Client: The target is the bacterial plasmid-encoded toxin Txe: MIEIFWGDYFKKRYKKWFQKNQNLANIFEMRVTEFSTNPFNPVLKTHSLSGRLSGCWAFRINYKFRIIFRFLDENKTKVQLIDIGSHGEVY

My starting design is a 73-residue minibinder: SIEALARKALSLSFRIPAYGGNDDELLYAAFYYFRLVMAGKKPKKVEKKLKKIIKKAEKKLKKAEKKAAKAAQ

Backbone model:
Amino acid sequence: MIEIFWGDYFKKRYKKWFQKNQNLANIFEMRVTEFSTNPFNPVLKTHSLSGRLSGCWAFRINYKFRIIFRFLDENKTKVQLIDIGSHGEVY
Amino acid sequence: SIEALARKALSLSFRIPAYGGNDDELLYAAFYYFRLVMAGKKPKKVEKKLKKIIKKAEKKLKKAEKKAAKAAQ
Repeated sequence: MIEIFWGDYFKKRYKKWFQKNQNLANIFEMRVTEFSTNPFNPVLKTHSLSGRLSGCWAFRINYKFRIIFRFLDENKTKVQLIDIGSHGEVY
Repeated sequence: SIEALARKALSLSFRIPAYGGNDDELLYAAFYYFRLVMAGKKPKKVEKKLKKIIKKAEKKLKKAEKKAAKAAQ
């Protein structure tokens, strides 16, 4: 069970993403809900990142879109959302 | 069902920032009660609190949607 924090940058990215992808609203809600219950649910394909995003993680909304986040605590109970978009947009 | 109320509260709360609205307390409250419901903790007052969250979220969402539509004109 995870506390999720939305930063100002993520809110800006989410607003822009939602404007272009309103048909994915229900999928987004389902995936973030699954993430809050178990961030390592296999359907999310949650994984750590390397390179310039070292220290961050990603989970998938669908085949195209993912959310970038980081854990805020050692016990992995608090998460800050960072970015949302396609592979090319967020990596 | 109380599970349906919890999901509705969360869904409405996600849509507020999608239209540029901002209410972190409401979003976090919706997550908090969703968590309790899914863990099987359904104390007597959880349904009442979910209904209040839904009412507040509907009002905020309507305001955010109206502001977003006006900006698009």

How does it sit?

Consultant: All structures and outcomes here are computed predictions, so real binding may differ. On the binder's first helix, F14 nestles among target W6, F28, E29 and V32, while S11 and R15 make polar contacts with target E29. The second helix lies along target M1, I4, F5 and W6, and its D24 pairs with target K11.

Client: What about A18->G, F31->Y and F34->Y together?

Consultant: Binder A18 touches target Y14 and F18, F31 meets target I4 and S36, and F34 meets target T33. The mutant ranks far worse, with no reliable pose. The added hydroxyls may be costly to bury, but no substitution can be singled out.

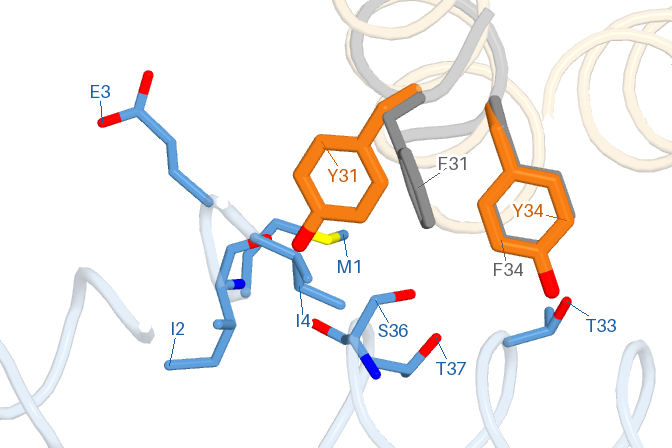
F31->Y and F34->Y overlaid on the earlier pose near target I4, T33 and S36, with old side chains gray, new ones orange and target residues blue. Dashes in these pictures mark polar contacts in a single prediction; the discussion ignores those that don't recur across predictions.

Client: And Y19->M with Y28->L?

Consultant: These tyrosines rest on target F18 and F5, respectively. The calculation disfavors the pair. M19 only grazes target K15, and L28 target E3 and I4, so the loss of ring-to-ring packing is a plausible cause.

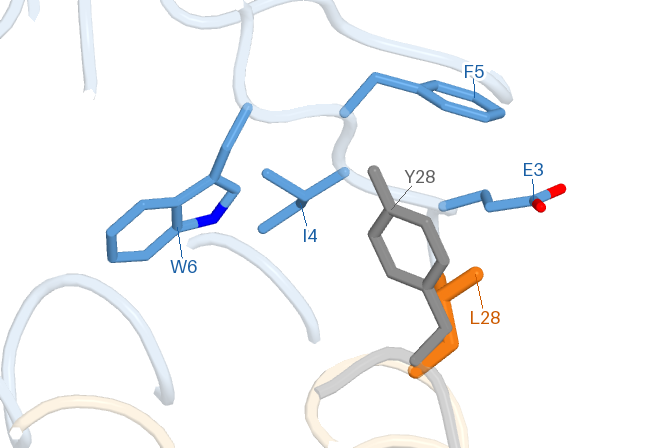
Y28->L beside target E3, I4, F5 and W6.

Client: How about F14->E with F31->Y?

Consultant: Binder F14 fills the patch around target W6, F28 and V32, and F31 lies against target I4 and S36. Binding is predicted to weaken greatly, and no dependable pose emerges. A carboxylate probably suits neither that greasy patch nor nearby target E29, though the tyrosine may contribute.

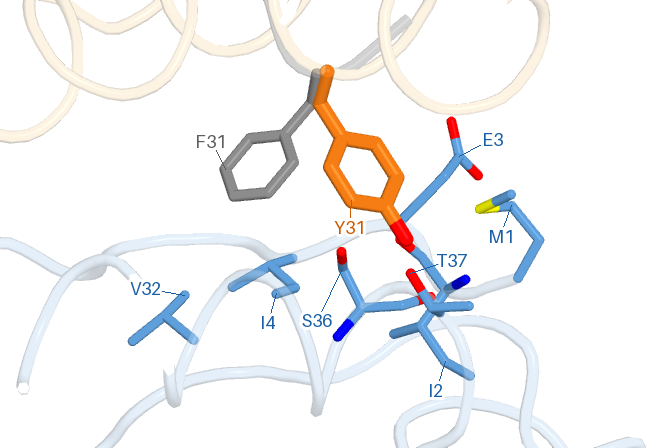
F31->Y overlaid on the earlier pose near target I4, V32 and S36.

Client: What do S11->N and D24->N do?

Consultant: Binder S11 hydrogen-bonds to target E29, and D24 forms a salt bridge with target K11. This mutant is strongly disfavored, and its placement is uncertain. Asparagine is bulkier than serine and lacks aspartate's charge, so either polar link could suffer.

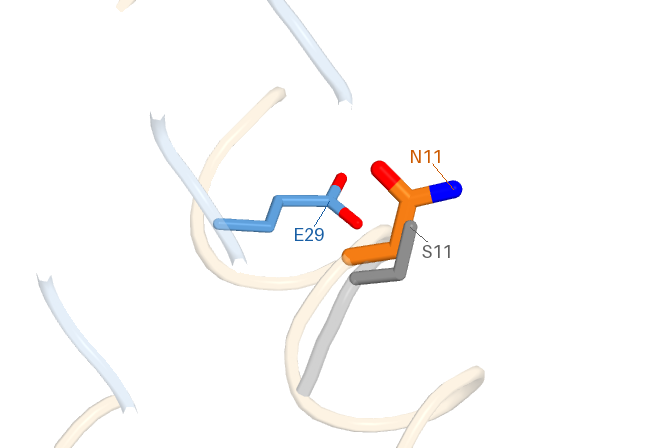
S11->N beside target E29.

Client: What about P17->A with L27->M?

Consultant: Both old residues touch target W6, and P17 also meets target Y14. The mutant ranks better and becomes the template, the design that further substitutions build on and are compared with. The contact partners stay the same. Alanine may suit the helix better, or flexible methionine may fit the tryptophan more closely.

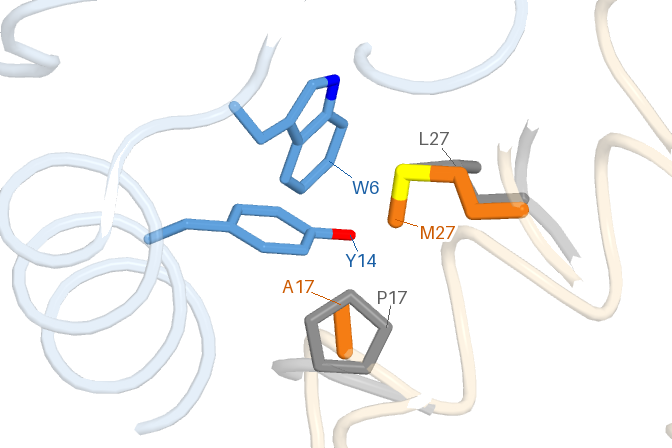
P17->A and L27->M beside target W6 and Y14.

Client: And L10->V, A17->R and R35->K?

Consultant: Binder L10 contacts target T33, A17 target W6 and Y14, and R35 target M1. A much weaker binder is expected, with no trustworthy pose. Arginine at 17 might be repelled by target K11, but the other substitutions could also be responsible.

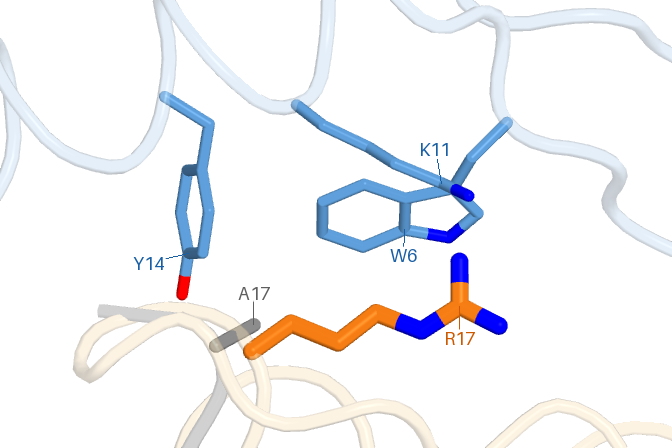
A17->R near target W6, K11 and Y14.

Client: What happens with M27->L alone?

Consultant: Binder M27 leans on target W6. Restoring leucine ranks far worse. It still reaches W6, and binder Y28 gains a hydrogen bond to that residue's backbone, but L10 loses target T33, while R15 and Y19 lose target F18. In this template, methionine seems to help seat the first helix.

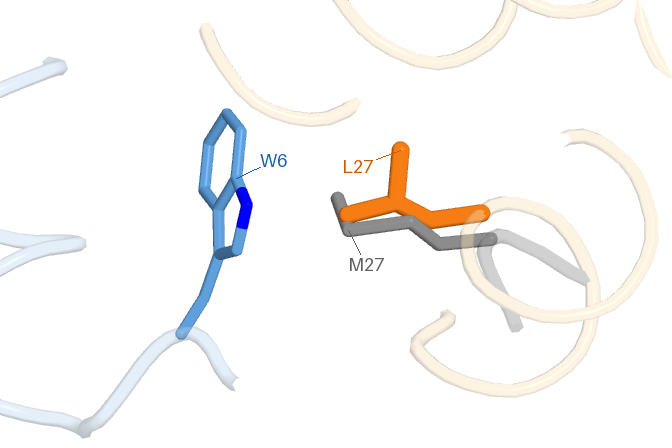
M27->L beside target W6.

Client: And A18->G by itself?

Consultant: The alanine's methyl sits against target Y14 and F18. Removing it is strongly favored by the calculation, so G18 joins the template. Glycine only brushes the target, but binder F14 gains target F28, F31 gains target V32, and Y28 hydrogen-bonds to the backbone of target W6. Binder L10 and N22 lose their contacts with target T33 and K11. The smaller residue may let the helices settle better, which points to the tyrosines as the trouble in the earlier triple mutant.

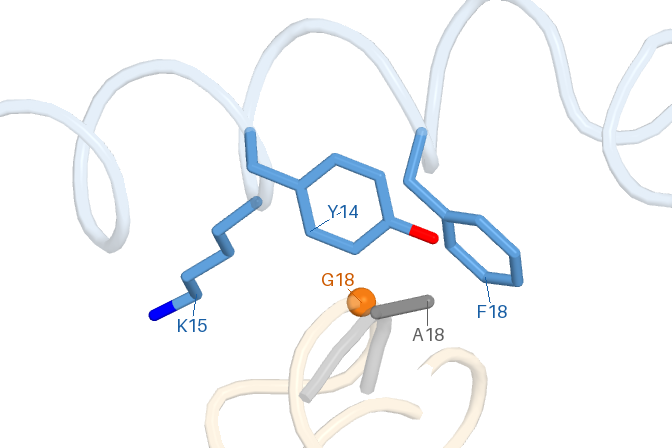
A18->G near target Y14, K15 and F18.

Client: How does F31->S with R35->T fare?

Consultant: Binder F31 now covers target I4 and V32, and R35 touches target M1. The pair is predicted to weaken binding. S31 hydrogen-bonds to the backbone of target I4, T35 meets target M1 and E3, and binder F34 shifts from target M1 to S36. The new bond probably cannot repay the lost hydrophobic cover.

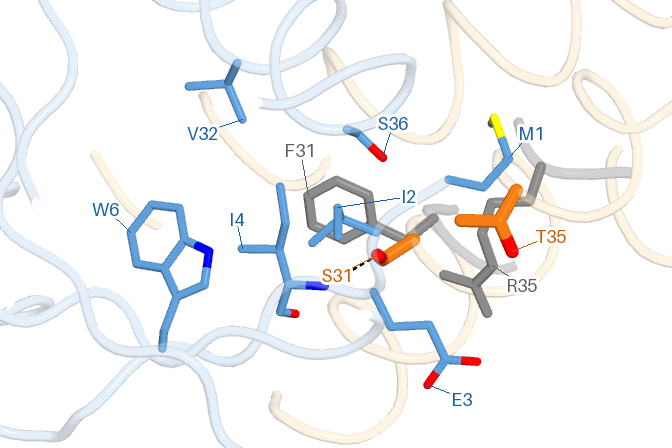
F31->S and R35->T near target M1, E3, I4 and V32.

Client: What about G20->E in the loop?

Consultant: Binder G20 hardly reaches target K15. The mutant ranks far worse. Glutamate makes no salt bridge there, while binder Y28 loses target F5 and W6, and F31 loses target V32. The turn may need a backbone shape that glycine adopts easily.

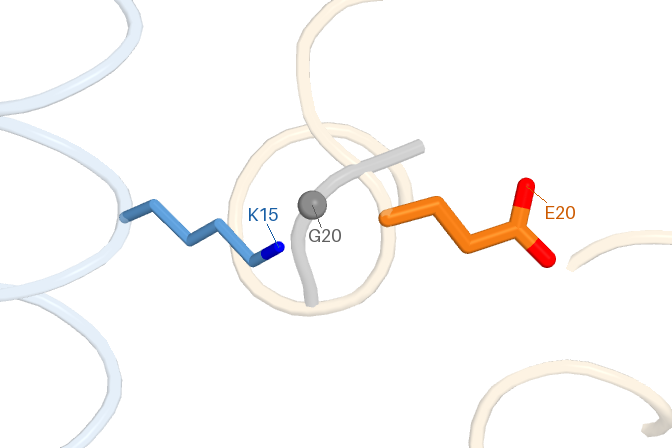
G20->E near target K15.

Client: And Y19->F?

Consultant: Binder Y19 lies on target F18 and hydrogen-bonds to target Q22. The ranking is essentially unchanged, and the template keeps tyrosine. Phenylalanine touches both partners, suggesting that the ring matters more than the hydroxyl.

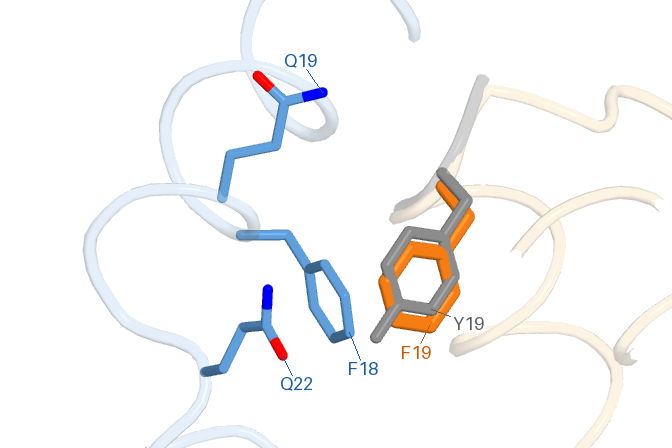
Y19->F beside target F18, Q19 and Q22.

Client: What do R15->F and A17->W do?

Consultant: In this template R15 rests against target F18, and A17 against target W6 and Y14. The calculation heavily disfavors this mutant. Both new rings keep those partners, with F15 adding target A25 and W17 target K11, yet binder M27 loses target W6 and Y28 loses target F5. The extra bulk may pry the second helix away.

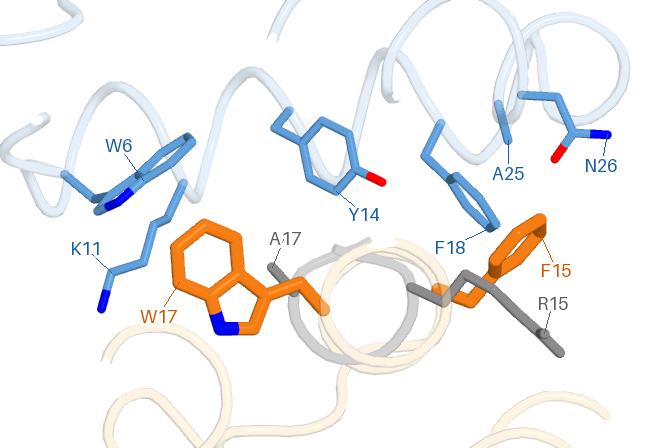
R15->F and A17->W near target W6, K11, Y14, F18 and A25.

Client: How about M27->P?

Consultant: This replaces the methionine against target W6. It is expected to give a far weaker binder. Proline makes no lasting target contact, although binder F31 picks up target S36. Lacking a backbone NH, proline probably distorts the helix as well as giving up the tryptophan contact.

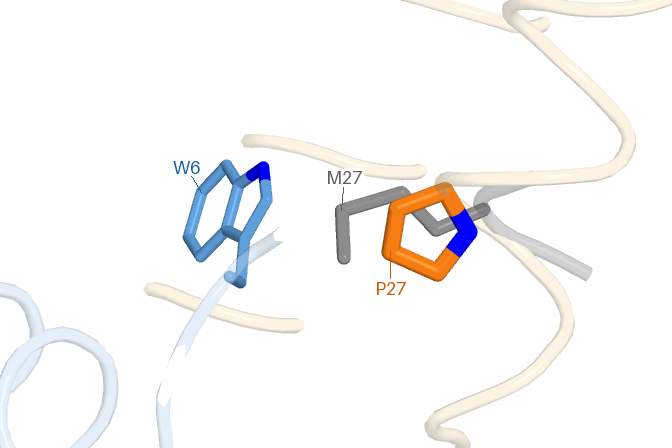
M27->P near target W6.

Client: And D23->E?

Consultant: Binder D23 is a loop residue with no stable partner on the target. The substitution ranks worse. E23 gains a salt bridge to target K11, but binder Y28 loses target F5 and W6, and F31 loses target V32. Reaching the lysine may pull the second helix out of position.

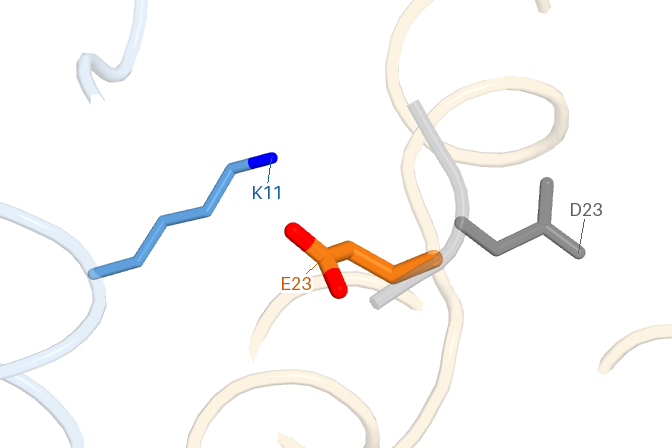
D23->E beside target K11.

Client: What about R15->Q, A17->I and P43->T?

Consultant: Binder R15 touches target F18, A17 touches target W6 and Y14, and loop residue P43 has no persistent contact. The combination is predicted to strengthen binding and becomes the template. Q15 retains target F18, I17 adds target K11 to alanine's partners, and T43 stays off the interface. Binder N22 also regains its hydrogen bond to target K11. Isoleucine may fill the space without crowding it, though its share of the gain is unknown.

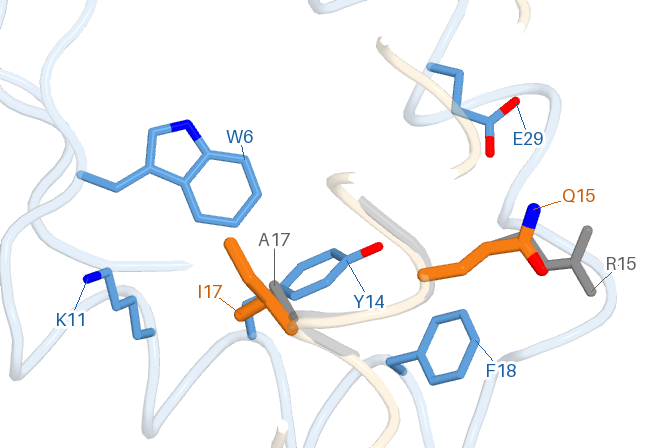
R15->Q and A17->I near target W6, K11, Y14 and F18.

Client: And R7->G, F31->S and R35->F?

Consultant: Binder R7 hydrogen-bonds to target T33, F31 covers target I4 and V32, and R35 meets target M1. The mutant ranks far worse and docks differently. G7 skims target E29, S31 contacts target W6 and hydrogen-bonds to Y14, and F35 sits among target I4, W6, F28, V32 and L81. The new ring seems to compete for the patch that binder F14 occupies in the template.

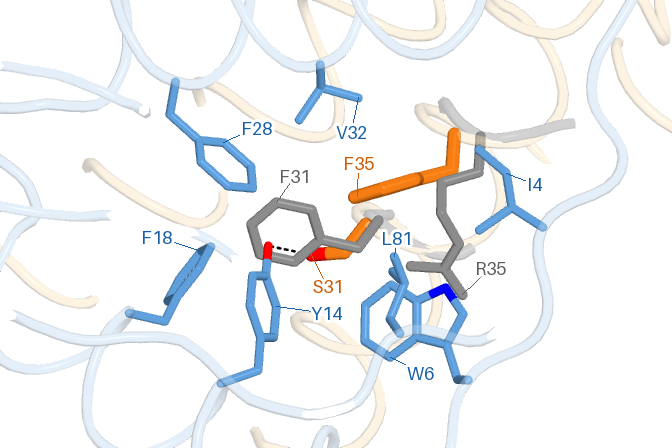
F31->S and R35->F near target I4, W6, Y14 and F28, with the old binder overlaid on the new pose.

Client: What does M27->L do in the current template?

Consultant: Binder M27 still rests on target W6. This time the mutant ranks about level, and methionine stays. Leucine keeps the same contact, which does not explain the contrast with its earlier result. Perhaps I17 or G18 now steadies the fit enough to tolerate either residue.

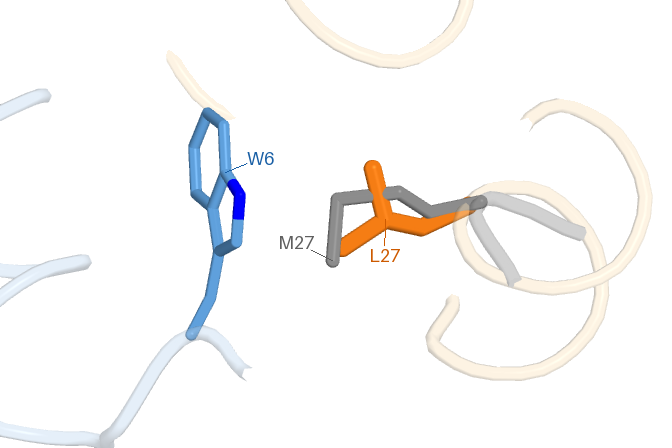
M27->L next to target W6.

Client: Which design comes out best overall?

Consultant: The template carrying R15->Q, P17->I, A18->G, L27->M and P43->T ranks far better than the start and has a confidently predicted interface. Its sequence is: SIEALARKALSLSFQIIGYGGNDDELMYAAFYYFRLVMAGKKTKKVEKKLKKIIKKAEKKLKKAEKKAAKAAQ

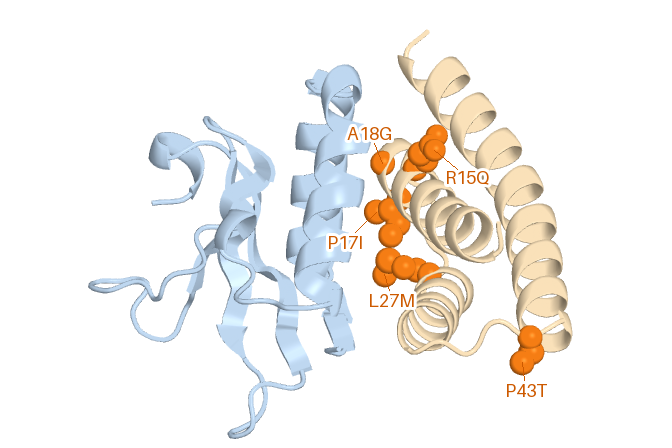
The final complex, with the target pale blue, the binder pale orange and side chains that differ from the start as orange spheres.

Client: So what does this target want from a binder?

Consultant: The predictions favor hydrophobic cover around target W6, supplied by binder F14, a moderate side chain such as isoleucine at 17, and methionine at 27, where leucine's fit depends on the background. They also favor rings at binder 19, 28 and 31, facing target F18, F5 and the I4 and V32 patch, respectively, though much of that evidence comes from combined substitutions.

Glycine is preferred at binder 18 and 20. Around the edge, the best-ranked design keeps polar links from R7 to target T33, from S11 to target E29, and from N22 and D24 to target K11.

The calculation disfavors proline at 27, glutamate at 20 or 23, and mutants that put charge at 14 or 17, tryptophan at 17, or a hydroxyl at 31. A new local contact tends to rank poorly when it costs the second helix its hold on target F5 and W6.